Biochemist: A lone tyrosine stands at one edge of this site, on a bacterial four helix bundle protein. We have the target and a 78-residue minibinder.

The target sequence: MARYENLPIFRKAMELAVEVETAVRDFPRYHKYAIGADLRDLARHLYSLIIRVNSQADKVASLTELRDKSEEMKAMIVMAKEIKAFKGFKEFERLAISATEISRQSEGWLRNQKNSRPESQAPSGARERA

The starting binder: EEDYSPEEKRLLRKFLRLFRRLRRLISSGGGSPKARNKVLKAIRKAAKKVSSKRVQKVFKKAFKRLAGLFSDDDDDDD

Modelled complex:
């Protein structure tokens, strides 16, 4: 599945992960190891989820998780801003833009998959655990 | 300059634990409005008891943003 590198959502998720590493490096020490660690972990989960989605025939369960994790990422970025973890507004803004775009693309992909599914396929997607 | 005292760090840690509960609700499809409101109310109540006004102001602002964000995501026009 080498084609996932060309997906726009994957490129954005990798960009977000790099932006998170850069921003967290400059967090105050306390925040770096608290919310900063969580930001880094979730950024890795996002691009890992995209790779998993790309490898699966039935994508609804993993796209649902991707959408929900993207919403969580947006909430974490907002919290990091409000507790003054970011060094400057530009770091917050870059993360916020990237996370919002991933959320938008994941929701669109999920909707596309649901709209193109016959009813008989939905039960098989609900049975997968990953 | 924005170094937190040990007491302020403890309060920040408590808030982040409460925020993690809210994050789990988001990650599992949002939870019920009652469940979200219960966690948000706990965060607001904890913020009121913070002895540092500097930390209290930050957390009240963060609470307001999070409450607004999740309300907009959940229901249309109701």
């Amino acid at each position: 599945m080498a084609r996932y590198e060309n997906l726009p959502i994957f490129r954005k998720a990798m960009e977000l992960a790099v932006e998170v590493e850069t921003a967290v490096r400059d967090f105050p020490r306390y925040h770096k190891y608290a919310i900063g660690a969580d930001l880094r972990d979730l950024a890795r989960h996002l691009y890992s989820l995209i790779i998993r989605v790309n490898s699966q025939a039935d994508k609804v369960a993993s796209l649902t998780e991707l959408r929900d994790k993207s919403e969580e990422m947006k909430a974490m970025i907002v919290m990091a801003k409000e507790i003054k973890a970011f060094k400057g507004f530009k770091e917050f803004e870059r993360l916020a833009i990237s996370a919002t775009e991933i959320s938008r693309q994941s929701e669109g992909w999920l909707r596309n998959q649901k709209n193109s599914r016959p009813e008989s396929q939905a039960p098989s997607g609900a049975r997968e655990r990953a | 300059e924005e170094d937190y005292s040990p007491e302020e760090k403890r309060l920040l840690r408590k808030f982040l634990r409460l925020f993690r509960r809210l994050r789990r609700l988001i990650s599992s499809g949002g939870g019920s409005p009652k469940a979200r409101n219960k966690v948000l109310k706990a965060i607001r109540k904890a913020a009121k008891k913070v002895s540092s006004k500097r930390v209290q102001k930050v957390f009240k602002k963060a609470f307001k943003r999070l409450a607004g964000l999740f309300s907009d995501d959940d229901d249309d026009d109701d």

How do they meet?

Structural biologist: That tyrosine is the target's Y30. Nearby, its A75, M76, M79 and I83 form a nonpolar strip flanked by acidic D38, E72 and E82, and binder helices 1 and 3 lie against this surface. All structures and binding outcomes here are predictions, with no measured affinities behind them. Each trial modifies the incumbent, the best design so far.

Biochemist: What happens with L16I and R23Y, in binder helix 1?

Structural biologist: The calculation disfavors the pair. Binder L16 only grazes the target, while R23 forms salt bridges with the target's D38 and E72. Tyrosine cannot supply that charge, but the variant has no reliable placement and either substitution could be responsible.

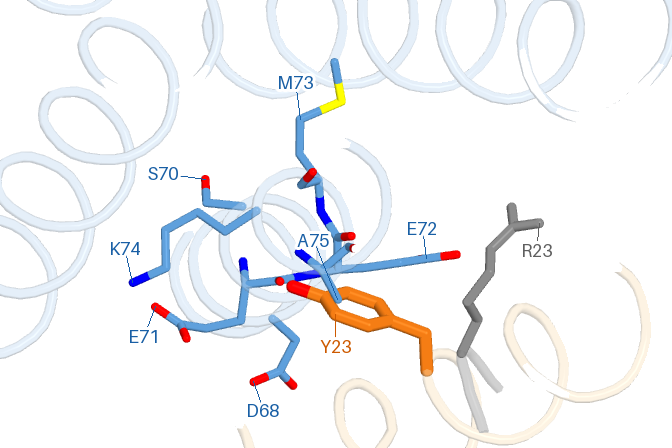
R23Y overlaid on the earlier pose near target E71, E72 and A75, with the old side chain gray, the new orange and target residues blue. Here and below, any dashes link polar atoms that lie close in one sampled model; the description keeps to bonds found in a majority of the models.

Biochemist: And R23K with L66M, in helix 3?

Structural biologist: Also disfavored, with the binding mode uncertain. Lysine keeps the charge but lacks arginine's broad, forked tip for bridging acids. Methionine puts a more flexible chain where L66 touches the target's M79. Their effects cannot be separated.

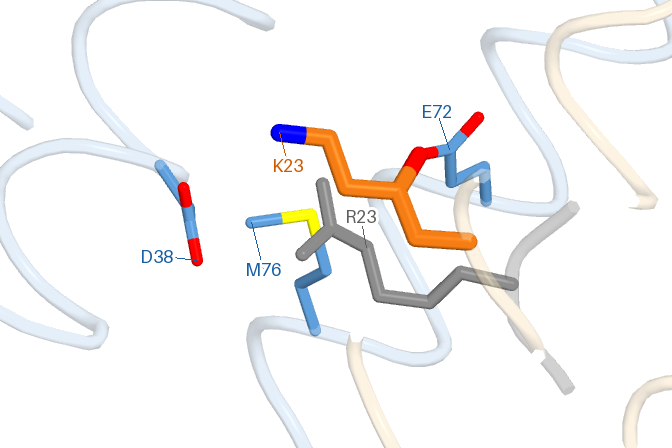
R23K with target D38, E72 and M76.

Biochemist: What about F19Y and R20A, in helix 1?

Structural biologist: They are predicted to be very damaging, and no dependable pose emerges. F19 rests on the target's A75, M76 and M79, where a hydroxyl may be unwelcome. Alanine also removes the charge that pairs R20 with target D38.

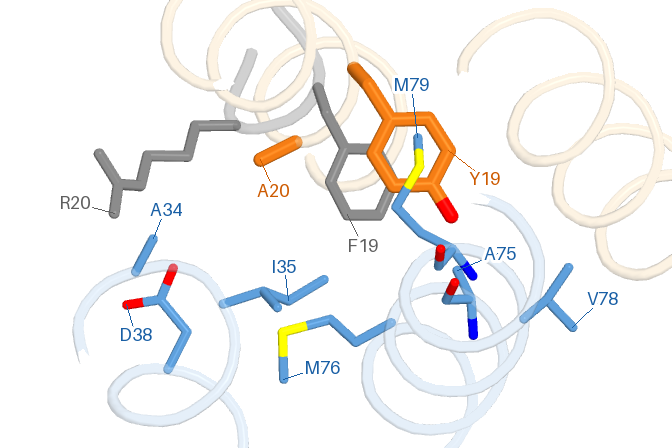
F19Y and R20A overlaid on the earlier pose, near target D38, A75, M76 and M79.

Biochemist: How does R23N fare alone?

Structural biologist: It is disfavored by the calculation. Short, neutral asparagine cannot reproduce arginine's salt bridges or easily match its reach across target M76. The new contacts are unresolved, but all the replacements tried here fit a preference for arginine.

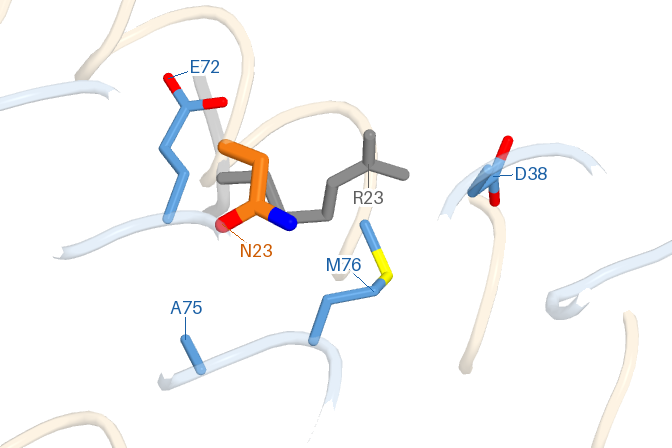
R23N with target D38, E72 and M76.

Biochemist: And L16A?

Structural biologist: The calculation strongly disfavors it. Leucine only brushes the target's Y30, A34, I35 and I83, so the contacts hardly explain so large an effect. It may fill space or support the binder's fold, though the variant's placement is too uncertain to tell.

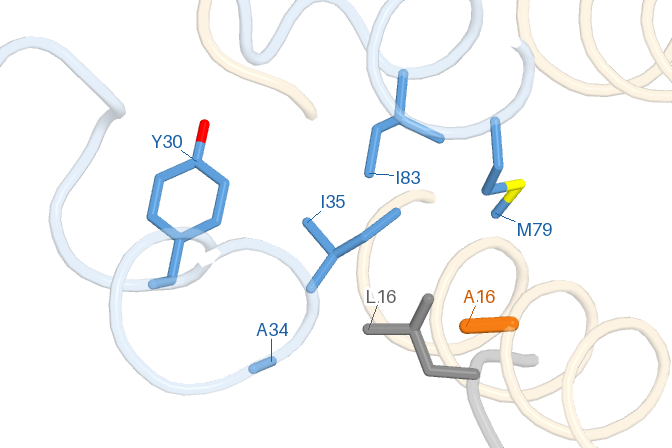
L16A with target Y30, A34, I35 and I83.

Biochemist: What does F19I do?

Structural biologist: It is predicted to be very damaging and leaves the pose undetermined. Isoleucine is still nonpolar, so greasiness alone seems insufficient. I infer that the target's A75, M76 and M79 suit a flat, unsubstituted ring.

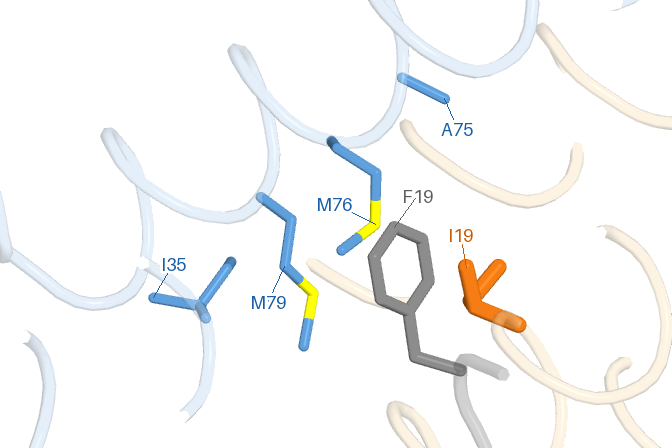
F19I with target A75, M76 and M79.

Biochemist: Take L12A in helix 1 with R65Q in helix 3.

Structural biologist: Together they are strongly disfavored, with no trustworthy pose. Alanine shortens a side chain touching target Y30, and glutamine neutralizes one that lies against V78 and forms a salt bridge with E82. Either loss could matter.

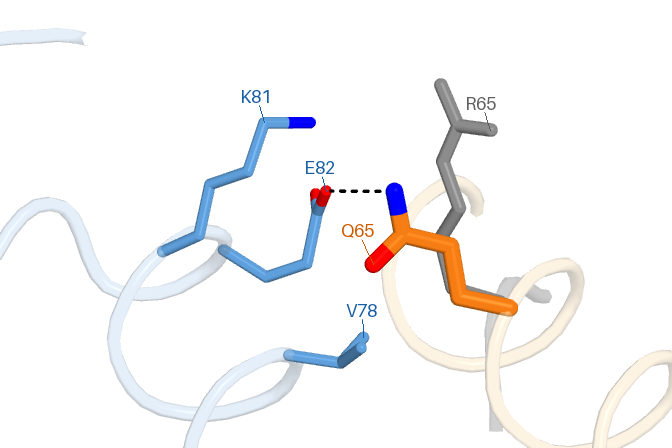
R65Q with target V78, K81 and E82.

Biochemist: And S27R with F70L, on helices 1 and 3?

Structural biologist: That combination is predicted to be damaging. S27 adjoins the target's K69, which might repel arginine, and leucine removes the ring touching target A75. Without a settled pose, both explanations are tentative.

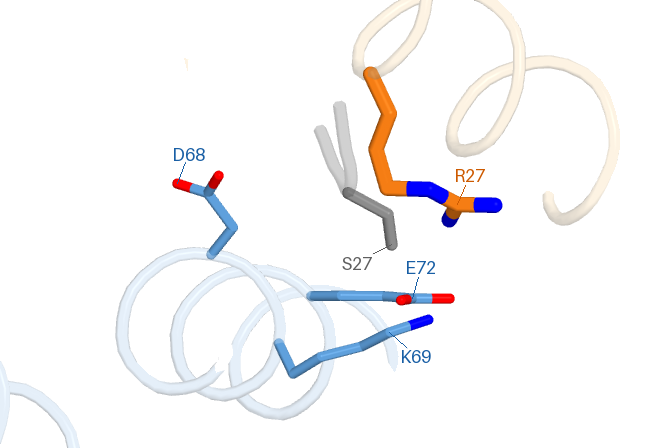
S27R overlaid on the earlier pose, near target D68, K69 and E72.

Biochemist: What about L66I?

Structural biologist: The calculation strongly favors it, and it becomes the incumbent. Leucine touches the target's M79, whereas isoleucine reaches A75 too. Binder F59 and F63 also gain M79, and S27 gains E72, although L12 leaves Y30. Branching closer to the backbone probably fits this nonpolar strip better than leucine or methionine does.

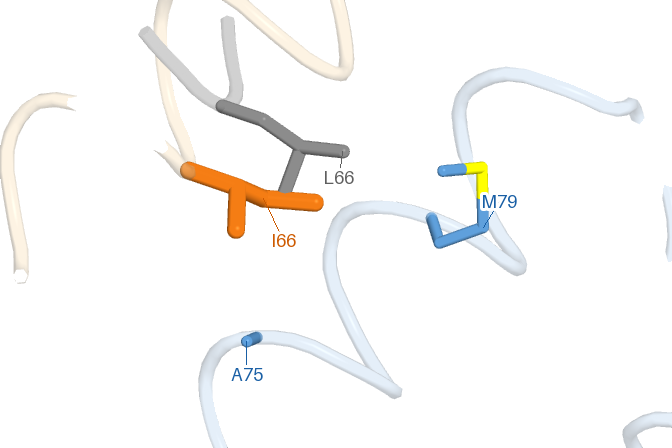
L66I with target A75 and M79.

Biochemist: How do D3P, in the N-terminal loop, and K9Q, in helix 1, fare?

Structural biologist: They are predicted to be advantageous, and both join L66I in the incumbent. P3 skims target Y30, where aspartate has no steady contact, and Q9 touches Y30 as lysine does. Binder Y4 gains the target's I83 and K84, and F15 gains M79, while F59 loses M79 and I83 and F63 loses M79. Proline may steady the loop, but neither substitution is isolated.

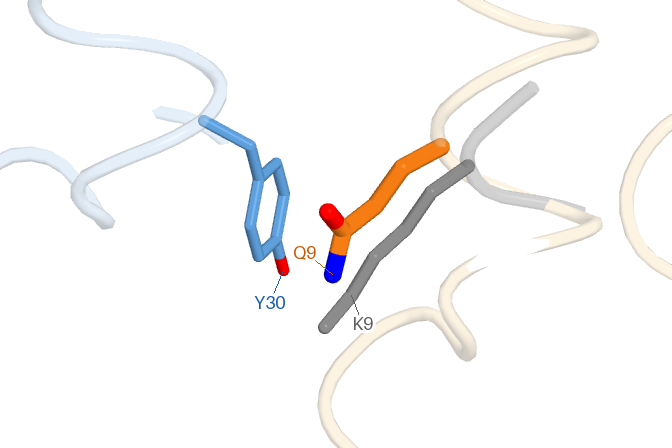
K9Q with target Y30.

Biochemist: And V58A with A62V, in helix 3?

Structural biologist: The pair is heavily disfavored, and its placement is unclear. V58 meets the target's I83, and A62 sits against M79 and E82. Moving bulk between them may open a gap at the first position, crowd the second, or both.

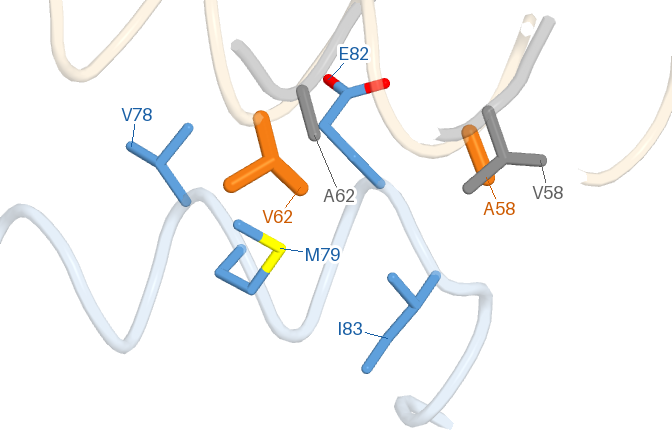
V58A and A62V overlaid on the earlier pose, near target M79, E82 and I83.

Biochemist: What of I26V in helix 1 and L69A in helix 3?

Structural biologist: The prediction is of severe damage, with no reliable complex. I26 lies along the target's E71 and E72, and L69 covers A75. Both substitutions remove carbon, plausibly loosening this end of the interface.

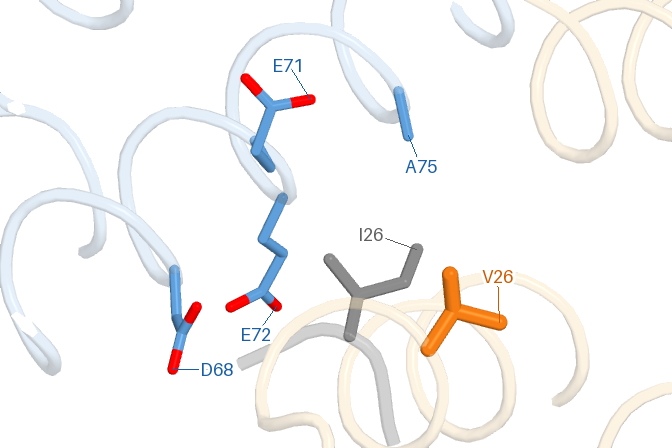
I26V overlaid on the earlier pose, near target E71, E72 and A75.

Biochemist: What does R65I do?

Structural biologist: It is strongly disfavored by the calculation. The pose becomes uncertain, and isoleucine cannot keep arginine's salt bridge to target E82. Glutamine is neutral too, so charge looks important here.

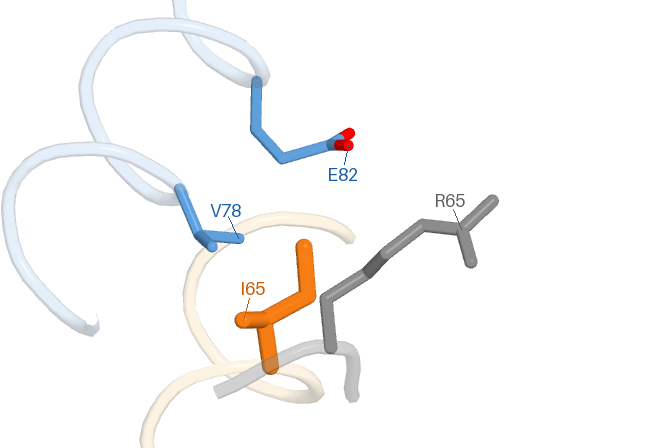
R65I with target V78 and E82.

Biochemist: And P6K, early in helix 1?

Structural biologist: It is predicted to be tolerated, scarcely differing from the incumbent, which stays. Neither residue contacts the target steadily, which probably explains the indifference. Binder F63 regains target M79 without evident benefit.

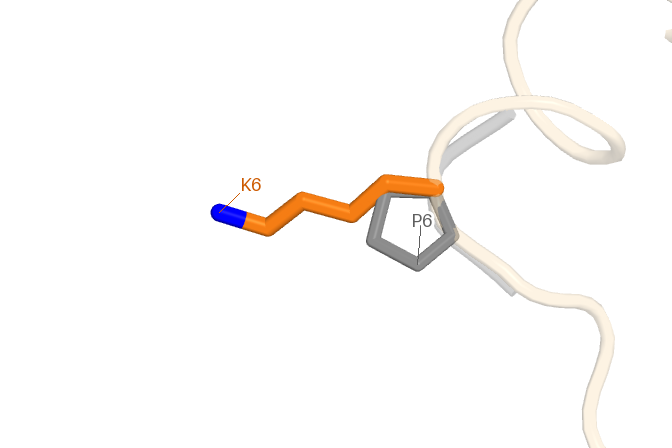
P6K, with no target residue close enough to draw.

Biochemist: How about L16F?

Structural biologist: The calculation strongly disfavors it. In the incumbent, L16 nestles against the target's I35, M79 and I83. Phenylalanine keeps these and adds A34, but binder Y4 loses I83 and K84. The ring may crowd out that loop. Taken with the alanine result, this suggests a space sized for leucine.

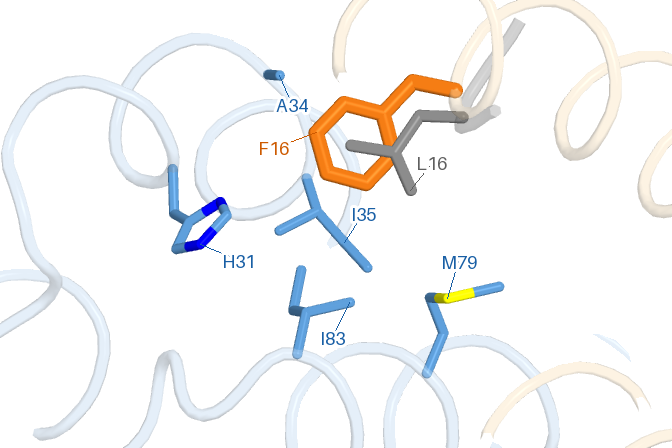
L16F with target A34, I35, M79 and I83.

Biochemist: And E2D, in the N-terminal loop, together with R65I?

Structural biologist: They are predicted to be very damaging. The pose shifts, and D2 hydrogen-bonds to target Y30, where glutamate has no steady contact. I65 touches A75 and V78 instead of pairing with E82. Binder P3 reaches K84, and R20 and S27 gain hydrogen bonds to the A34 backbone and K69, but F15 loses M79 and F19 loses A75 and M76. Since R65I is damaging alone, E2D need not be at fault.

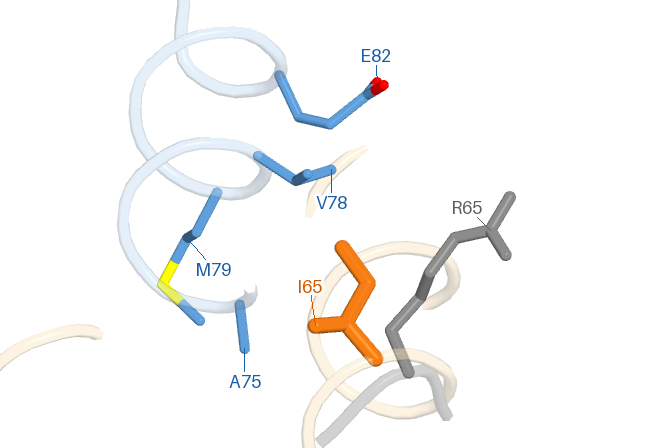
R65I near target A75, V78, M79 and E82, with the old binder overlaid on the new pose.

Biochemist: Which design is best overall?

Structural biologist: The one carrying D3P, K9Q and L66I. The calculation strongly favors it over the start and models its interface confidently.

Its sequence: EEPYSPEEQRLLRKFLRLFRRLRRLISSGGGSPKARNKVLKAIRKAAKKVSSKRVQKVFKKAFKRIAGLFSDDDDDDD

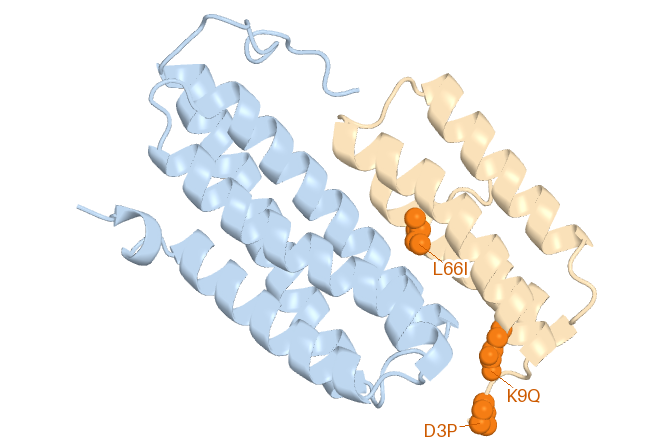
The final complex, with the target pale blue, the binder pale orange and side chains differing from the start as orange spheres.

Biochemist: What does this target want from a binder?

Structural biologist: The predictions favor closely fitted nonpolar side chains around the target's A75, M76, M79 and I83: leucine at binder position 16, phenylalanine at 19 and isoleucine at 66. They favor arginines at the acidic flanks, with R23 meeting D38 and E72, and R65 meeting E82. Binder Y4 lies against the target's Y30, I83 and K84, though it is never varied. Paired substitutions suggest, less firmly, keeping I26, V58, A62 and L69. Avoid neutralizing those arginines, resizing position 16 or replacing the ring at 19, since new contacts elsewhere need not repay the loss of predicted fit.